Researcher: A tyrosine sits between a hydrophobic patch and a run of acidic side chains on our target, the UPF0149 protein PputGB1_5261 from Pseudomonas putida.

The target sequence is: MPNTQSPYIAFAMLLSSNGHPVTPAELHGLLIGRSCAGAGFDADAWLADAAQLLETEPGDTVRNALIGLQEMVKGELNSDDMAIVLLLPSDDAALSDRATALGQWCQGFITGFGLNAGGKDLSDEAKDVLQDLVAISQVQEALEESEDGESDYMEVMEYLRVAPLLLFSELAKPAAPAPKPSLH

The starting minibinder, 89 residues long, is: SEYERERDEIVRELYRLLDRYRGELLRHHDEIARVFRRLRLVDQFAFVVLLYREAEERGIPAEFLRRLFEVHREGFRRPYNRVVYGIDQ

A model of the two together, with the target as the first chain:
Amino acid sequence: MPNTQSPYIAFAMLLSSNGHPVTPAELHGLLIGRSCAGAGFDADAWLADAAQLLETEPGDTVRNALIGLQEMVKGELNSDDMAIVLLLPSDDAALSDRATALGQWCQGFITGFGLNAGGKDLSDEAKDVLQDLVAISQVQEALEESEDGESDYMEVMEYLRVAPLLLFSELAKPAAPAPKPSLH
Amino acid sequence: SEYERERDEIVRELYRLLDRYRGELLRHHDEIARVFRRLRLVDQFAFVVLLYREAEERGIPAEFLRRLFEVHREGFRRPYNRVVYGIDQ
Repeated sequence: MPNTQSPYIAFAMLLSSNGHPVTPAELHGLLIGRSCAGAGFDADAWLADAAQLLETEPGDTVRNALIGLQEMVKGELNSDDMAIVLLLPSDDAALSDRATALGQWCQGFITGFGLNAGGKDLSDEAKDVLQDLVAISQVQEALEESEDGESDYMEVMEYLRVAPLLLFSELAKPAAPAPKPSLH
Repeated sequence: SEYERERDEIVRELYRLLDRYRGELLRHHDEIARVFRRLRLVDQFAFVVLLYREAEERGIPAEFLRRLFEVHREGFRRPYNRVVYGIDQ
């Protein structure tokens, strides 16, 4: 019987059964990347960007899943949370599969960010983060199945849970009003 | 959890130092960085992001944030190099 525990597997099955060659990691990365570039959360604009990875028009089921994904991300990026949840294979999947998906996530991120970030000046910190995402997107499975490989993967994955928040804060959120000094 | 309690204590100490040295944070960067290094790498990065959001309110100079981010990146370099290049650099 099917195992319904993993959101990654459920979304991957939906995409593949509808003939789309894209992975859930790529789509989630695309969505986060466009959001961090300040593209906003208009559903039609999101679906237009997603269509570039889907290669064909999505049917209603896929389209509704993509809209739902955007609603989850919108809530997450606009919350006080200090790390996002990445849509990746579960922790019990093979390290090579998880590392491949991490690279796919970064590839999606760069695509979504690049489509939407034109003309914006970036801080040195934002540039450093983007350079890291490019480098991670190009990795071809250098990690050994070992405790050290698991630890290194987890540190990079956790970095990617926070990196979008830096970019989103810089590029997508309105500047806060000048604060008044605290009397504490 | 025990880790979450320790993390929260470190974060509280960091905010006390930010308040104490308001207006002269760069002069006291080394002391603040010493406490900051006690955080796990992910919490270091999360703290930097939090300070980016609070910088104008707290009077935190951009140079201070840049230097604190660089401290985090020093610790991140080893796992990054192993994942990206497959070697220890």

Modeller: That is target Tyr159, and the binder meets the site with helices 3 and 4. All structures and outcomes here are computed predictions, not laboratory measurements.

Researcher: The first step is V42R/F45A. On binder helix 3, Val42 rests against target Glu158, and Phe45 against Tyr159, Val162, Ala163 and Leu166. What happens?

Modeller: Predicted binding is far weaker, so the start remains the working design. No reliable complex emerges. Alanine may underfill the patch, or arginine may crowd its edge.

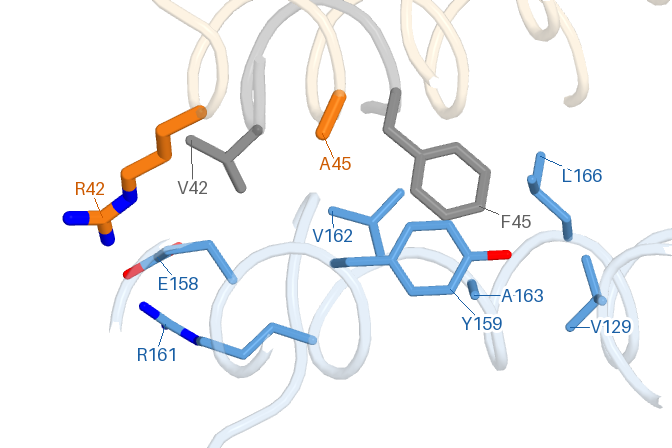
V42R/F45A, with old side chains gray, new ones orange and target residues blue, including Glu158, Tyr159 and Val162. Each close-up shows one of several predicted models, with close polar atoms joined by dashes; the text follows the consensus of the predictions, so the two can differ.

Researcher: What about F45V alone, facing that same patch?

Modeller: The modelled interaction gets much stronger, and this becomes the working design. Val45 keeps target Tyr159, Val162 and Ala163 but loses Leu166, while binder Arg73 gains a salt bridge to Asp128. A compact side chain probably lets the helices seat better than the ring does.

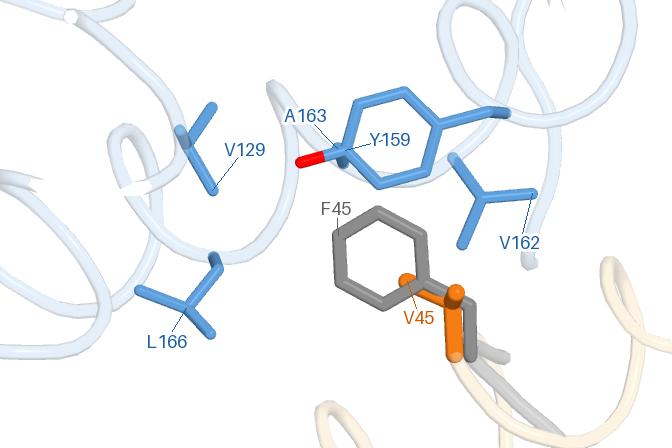
F45V beside target Tyr159, Val162, Ala163 and Leu166.

Researcher: E56N changes a helix 3 glutamate with no lasting target contact. Does it matter?

Modeller: Predicted binding is about level, and the swap is not kept. Asn56 only grazes target Pro179, probably too lightly to count.

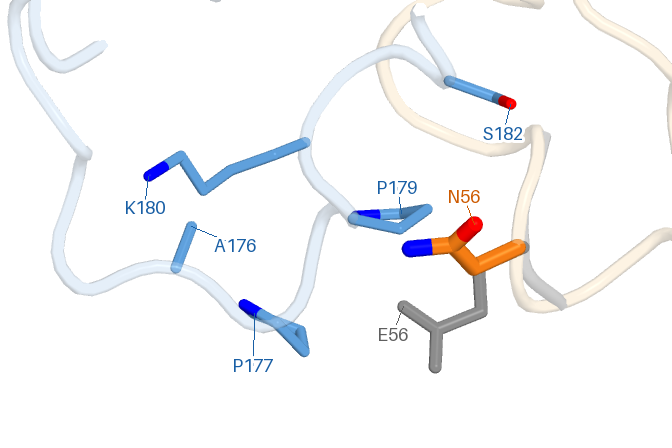
E56N near target Pro177 and Pro179.

Researcher: And V84I, where binder helix 4 meets target Ala135, Ile136 and Val139?

Modeller: That is much less likely to bind, by the model, and is dropped. It has no dependable placement, suggesting little room for even one extra carbon.

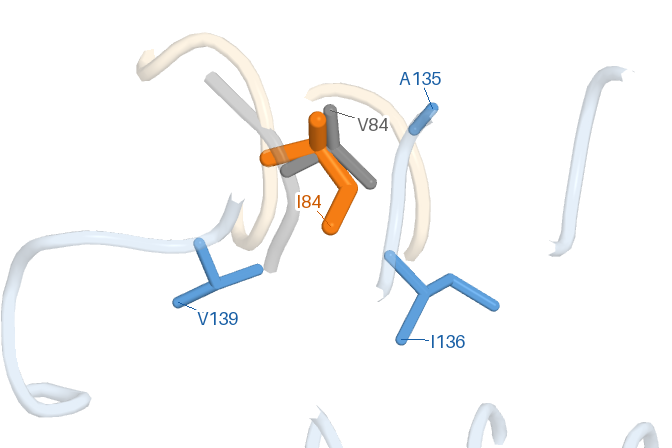
V84I against target Ala135, Ile136 and Val139.

Researcher: Next is R73K/P79G, on helix 4. Arg73 forms salt bridges with target Asp128 and Asp132, and Pro79 lies against Asp152 and Glu155.

Modeller: Predicted binding falls sharply, and neither swap stays. The bound arrangement is uncertain. Lysine keeps the charge but may not span both aspartates as arginine's broad tip does, and glycine may loosen the backbone.

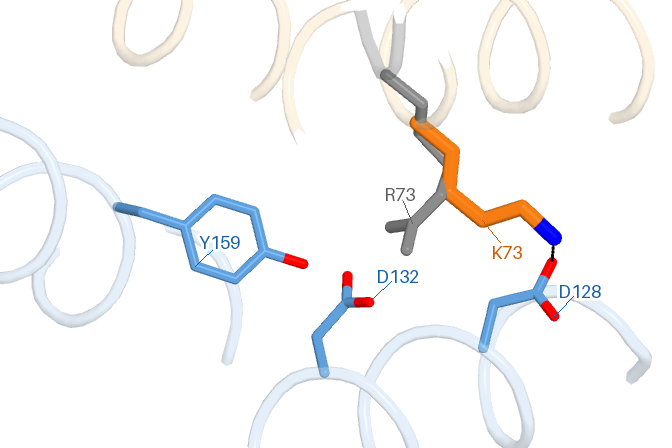
R73K beside target Asp128, Asp132 and Tyr159.

Researcher: L65G/R73E changes that arginine along with binder Leu65, which just brushes target Glu125. How does it fare?

Modeller: It is expected to be a far weaker binder and is set aside. Gly65 has no steady contact, and Glu73 puts negative charge near target Asp132. Repulsion is a plausible cause, though glycine could also destabilize helix 4.

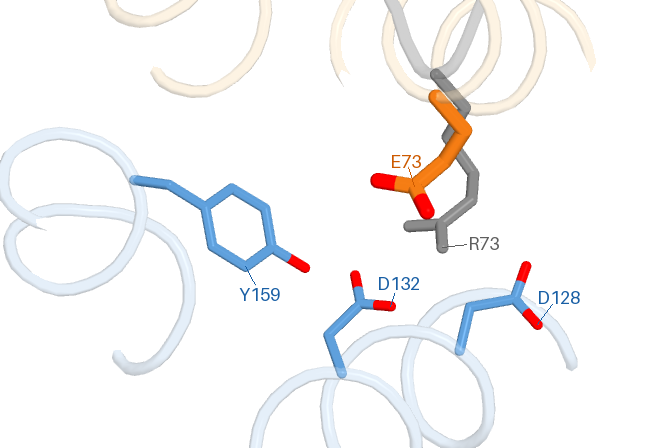
R73E beside target Asp128, Asp132 and Tyr159.

Researcher: And L65F/R73L, at the same positions?

Modeller: The modelled interaction gets much weaker, so the working design stands. No clear complex forms in the prediction. Leucine cannot make salt bridges, which may explain it, but the phenylalanine's effect is not separated.

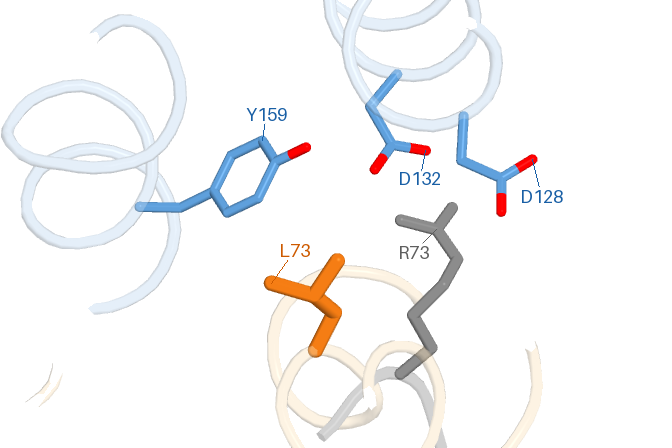
R73L beside target Asp128, Asp132 and Tyr159.

Researcher: Then Y52H/R82S. Binder Tyr52, on helix 3, hydrogen-bonds to target Glu170, and Arg82, on helix 4, pairs with Asp148 and Asp152.

Modeller: Predicted binding is stronger, and both swaps join the working design. His52 leans on target Leu166, and Ser82 hydrogen-bonds to Asp152. On binder helix 1, Arg7 now reaches target Leu183, and Tyr15 reaches Pro181. Smaller side chains may ease the fit, but neither swap can take the credit alone.

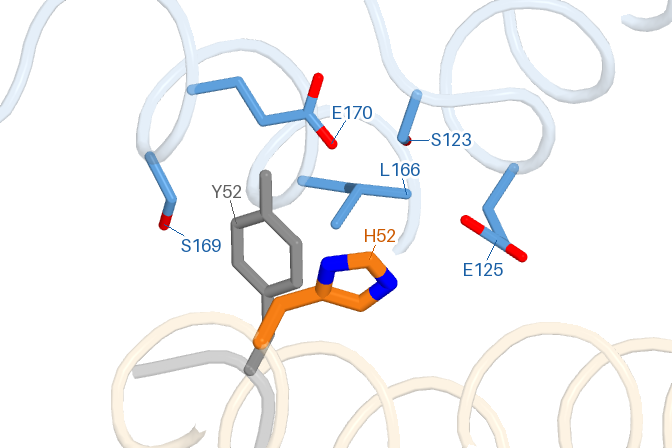
Y52H among target Glu125, Leu166 and Glu170.

Researcher: What of H52Y/E54F? Binder His52 contacts target Leu166, while Glu54 skims Ala178 and Pro179.

Modeller: By the model, this is far less likely to bind, and it is discarded. Its placement is unresolved. Tyr52 is compatible with the earlier complexes, so suspicion leans toward Phe54, though those designs also have Arg82.

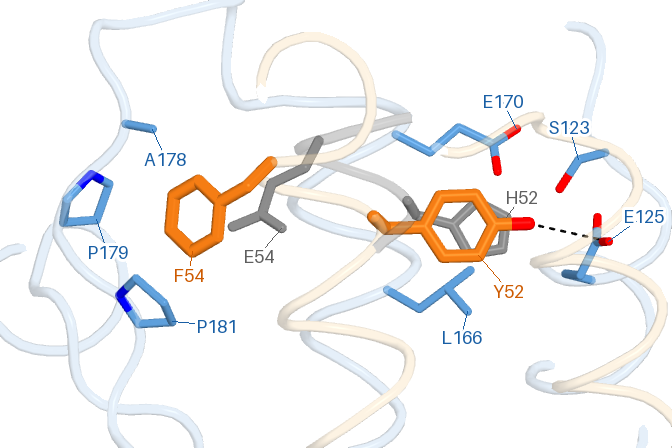
H52Y/E54F near target Leu166, Glu170, Ala178 and Pro179.

Researcher: In R7I/V42A, binder Arg7 starts out hydrogen-bonded to the backbone of target Leu183, and Val42 touches Glu158 and Val162. The result?

Modeller: Much weaker predicted binding, so both residues stay as they are. There is no trustworthy structure to inspect. Isoleucine's side chain cannot donate that hydrogen bond and alanine covers less surface, so either could matter.

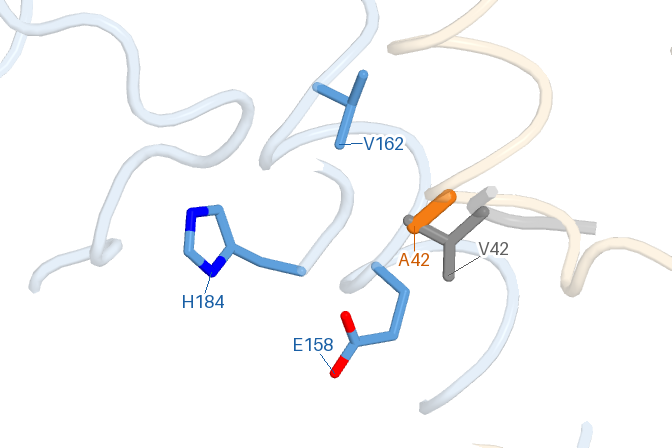
V42A, overlaid on the earlier design's pose, near target Glu158 and Val162.

Researcher: How about V45L/F69W? Binder Val45 sits on the Tyr159 patch, and Phe69, on helix 4, lies along target Glu125 and Asp128.

Modeller: The modelled interaction hardly changes, and the pair is not adopted. Leu45 keeps valine's partners. Trp69 adds target Val129 and Leu166 and a hydrogen bond to Asp128, but binder Arg66 loses its hydrogen bonds to Asp124 and Glu125. Gains and losses may cancel.

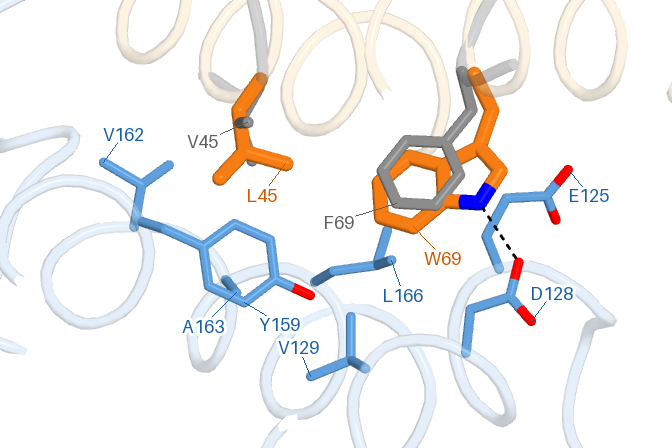
V45L/F69W among target Asp128, Val129, Tyr159 and Leu166.

Researcher: H52S/F76H alters the histidine on target Leu166 and binder Phe76, which covers Val156 and Tyr159. What follows?

Modeller: A far weaker binder is expected, and the swaps are dropped. The model finds no convincing arrangement. A polar histidine may suit that hydrophobic surface poorly, although the serine could contribute.

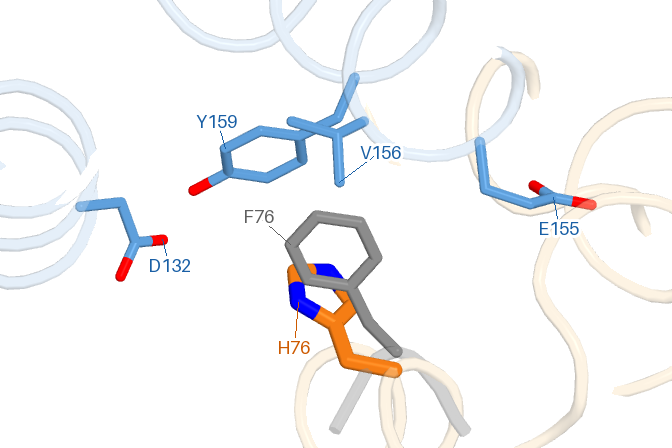
F76H, overlaid on the earlier design's pose, beside target Val156 and Tyr159.

Researcher: And H52S/Y80F, with the same serine? Binder Tyr80 rests on target Asp132.

Modeller: Predicted binding is about the same, leaving the working design in place. Ser52 scarcely reaches target Leu166, Phe80 touches Asp132 and Ile136, and binder Arg7 and Tyr15 lose the target's tail. Serine's being tolerated here points toward F76H as the trouble in the previous step.

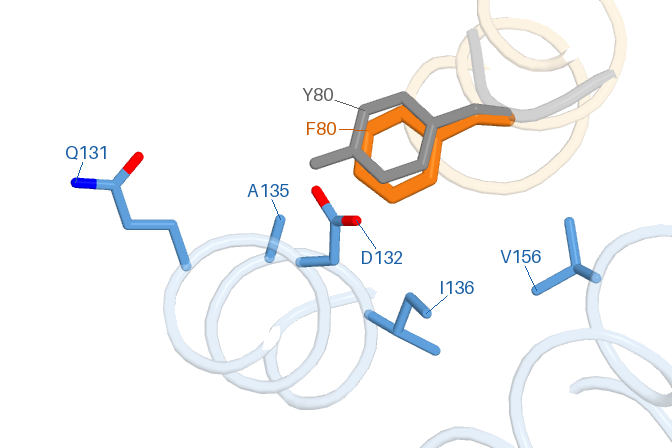
Y80F beside target Asp132 and Ile136.

Researcher: V83P replaces a helix 4 valine nestled among target Leu143, Asp152 and Val156. What does the model say?

Modeller: Binding is predicted to be much weaker, so valine stays. The binder has no well-defined position. Proline lacks the backbone NH that a helix uses for hydrogen bonding, and probably distorts this stretch.

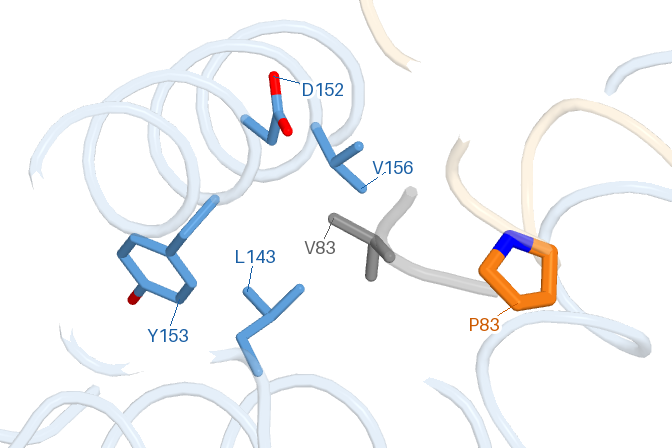
V83P, overlaid on the earlier design's pose, among target Leu143, Asp152 and Val156.

Researcher: What about P79H, at the proline against target Asp152 and Glu155?

Modeller: It is about as likely to bind, by the model, and is not carried forward. His79 keeps both partners and hydrogen-bonds to Asp152. That may be offset as binder Arg73 loses its bridge to target Asp128 and Tyr15 leaves Pro181.

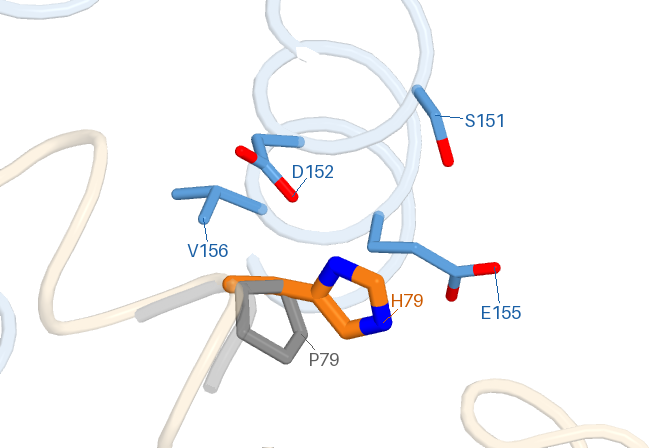
P79H beside target Asp152 and Glu155.

Researcher: R73M/P79G changes that proline and the arginine bridging target Asp128 and Asp132. How does it compare?

Modeller: The modelled interaction gets far weaker, and neither is kept. No credible complex appears. Methionine offers length without charge, so lost salt bridges are a likely reason, with glycine again a possible contributor.

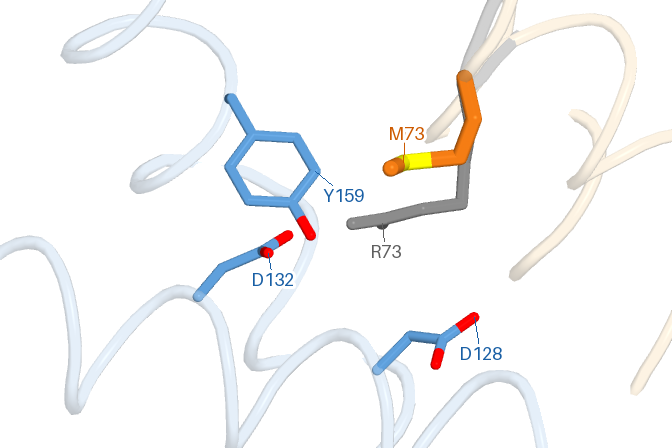
R73M, overlaid on the earlier design's pose, near target Asp128 and Asp132.

Researcher: And L65R, at the leucine that brushes target Glu125?

Modeller: Predicted binding holds roughly steady, and leucine stays. Arg65 also only grazes Glu125, forming no salt bridge. Binder His52 and Tyr80 gain hydrogen bonds to target Glu170 and Asp132, and the contacts do not explain why these bring no benefit.

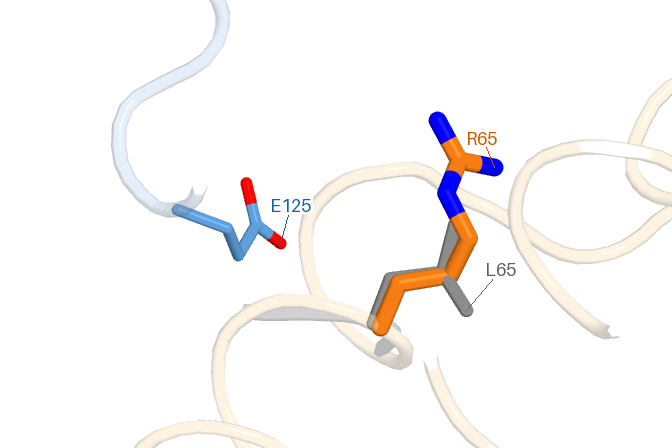
L65R near target Glu125.

Researcher: Which design is best overall?

Modeller: The one carrying F45V/Y52H/R82S. It is expected to be a much stronger binder than the start, and its interface is predicted with confidence.

Its sequence is: SEYERERDEIVRELYRLLDRYRGELLRHHDEIARVFRRLRLVDQVAFVVLLHREAEERGIPAEFLRRLFEVHREGFRRPYNSVVYGIDQ

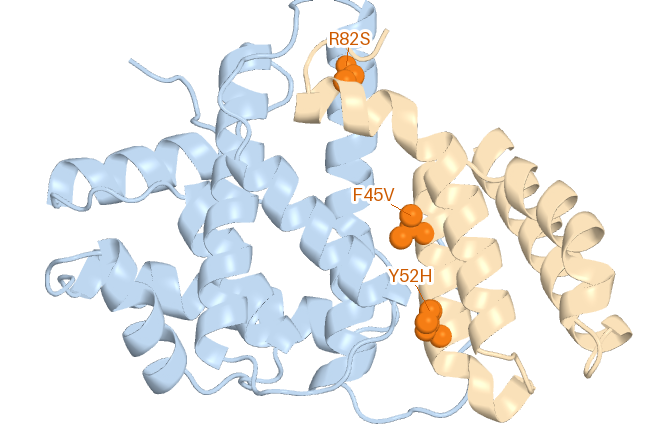
The whole final complex, with the target pale blue, the binder pale orange and the F45V/Y52H/R82S side chains as orange spheres.

Researcher: So what does this target want from a binder?

Modeller: The predictions favor closely fitted hydrophobic contacts with polar partners for the acids around them. Binder position 45 does better with valine than phenylalanine against target Tyr159, Val162 and Ala163, and leucine is tolerated alongside Trp69. Binder Phe76, Val83 and Val84 appear to carry the hydrophobic contact along helix 4.

They also favor binder Arg73 facing target Asp128 and Asp132. Every replacement fares far worse in the model, though each comes with a second swap. His52 and Ser82 are favored as a pair, while the single swaps at binder positions 56, 65 and 79 change little.

The clearest things to avoid are extra bulk at binder position 84 and proline at 83. The paired swaps also caution against a polar residue at 76, glycine in helix 4, and trimming 42 or 45 to alanine.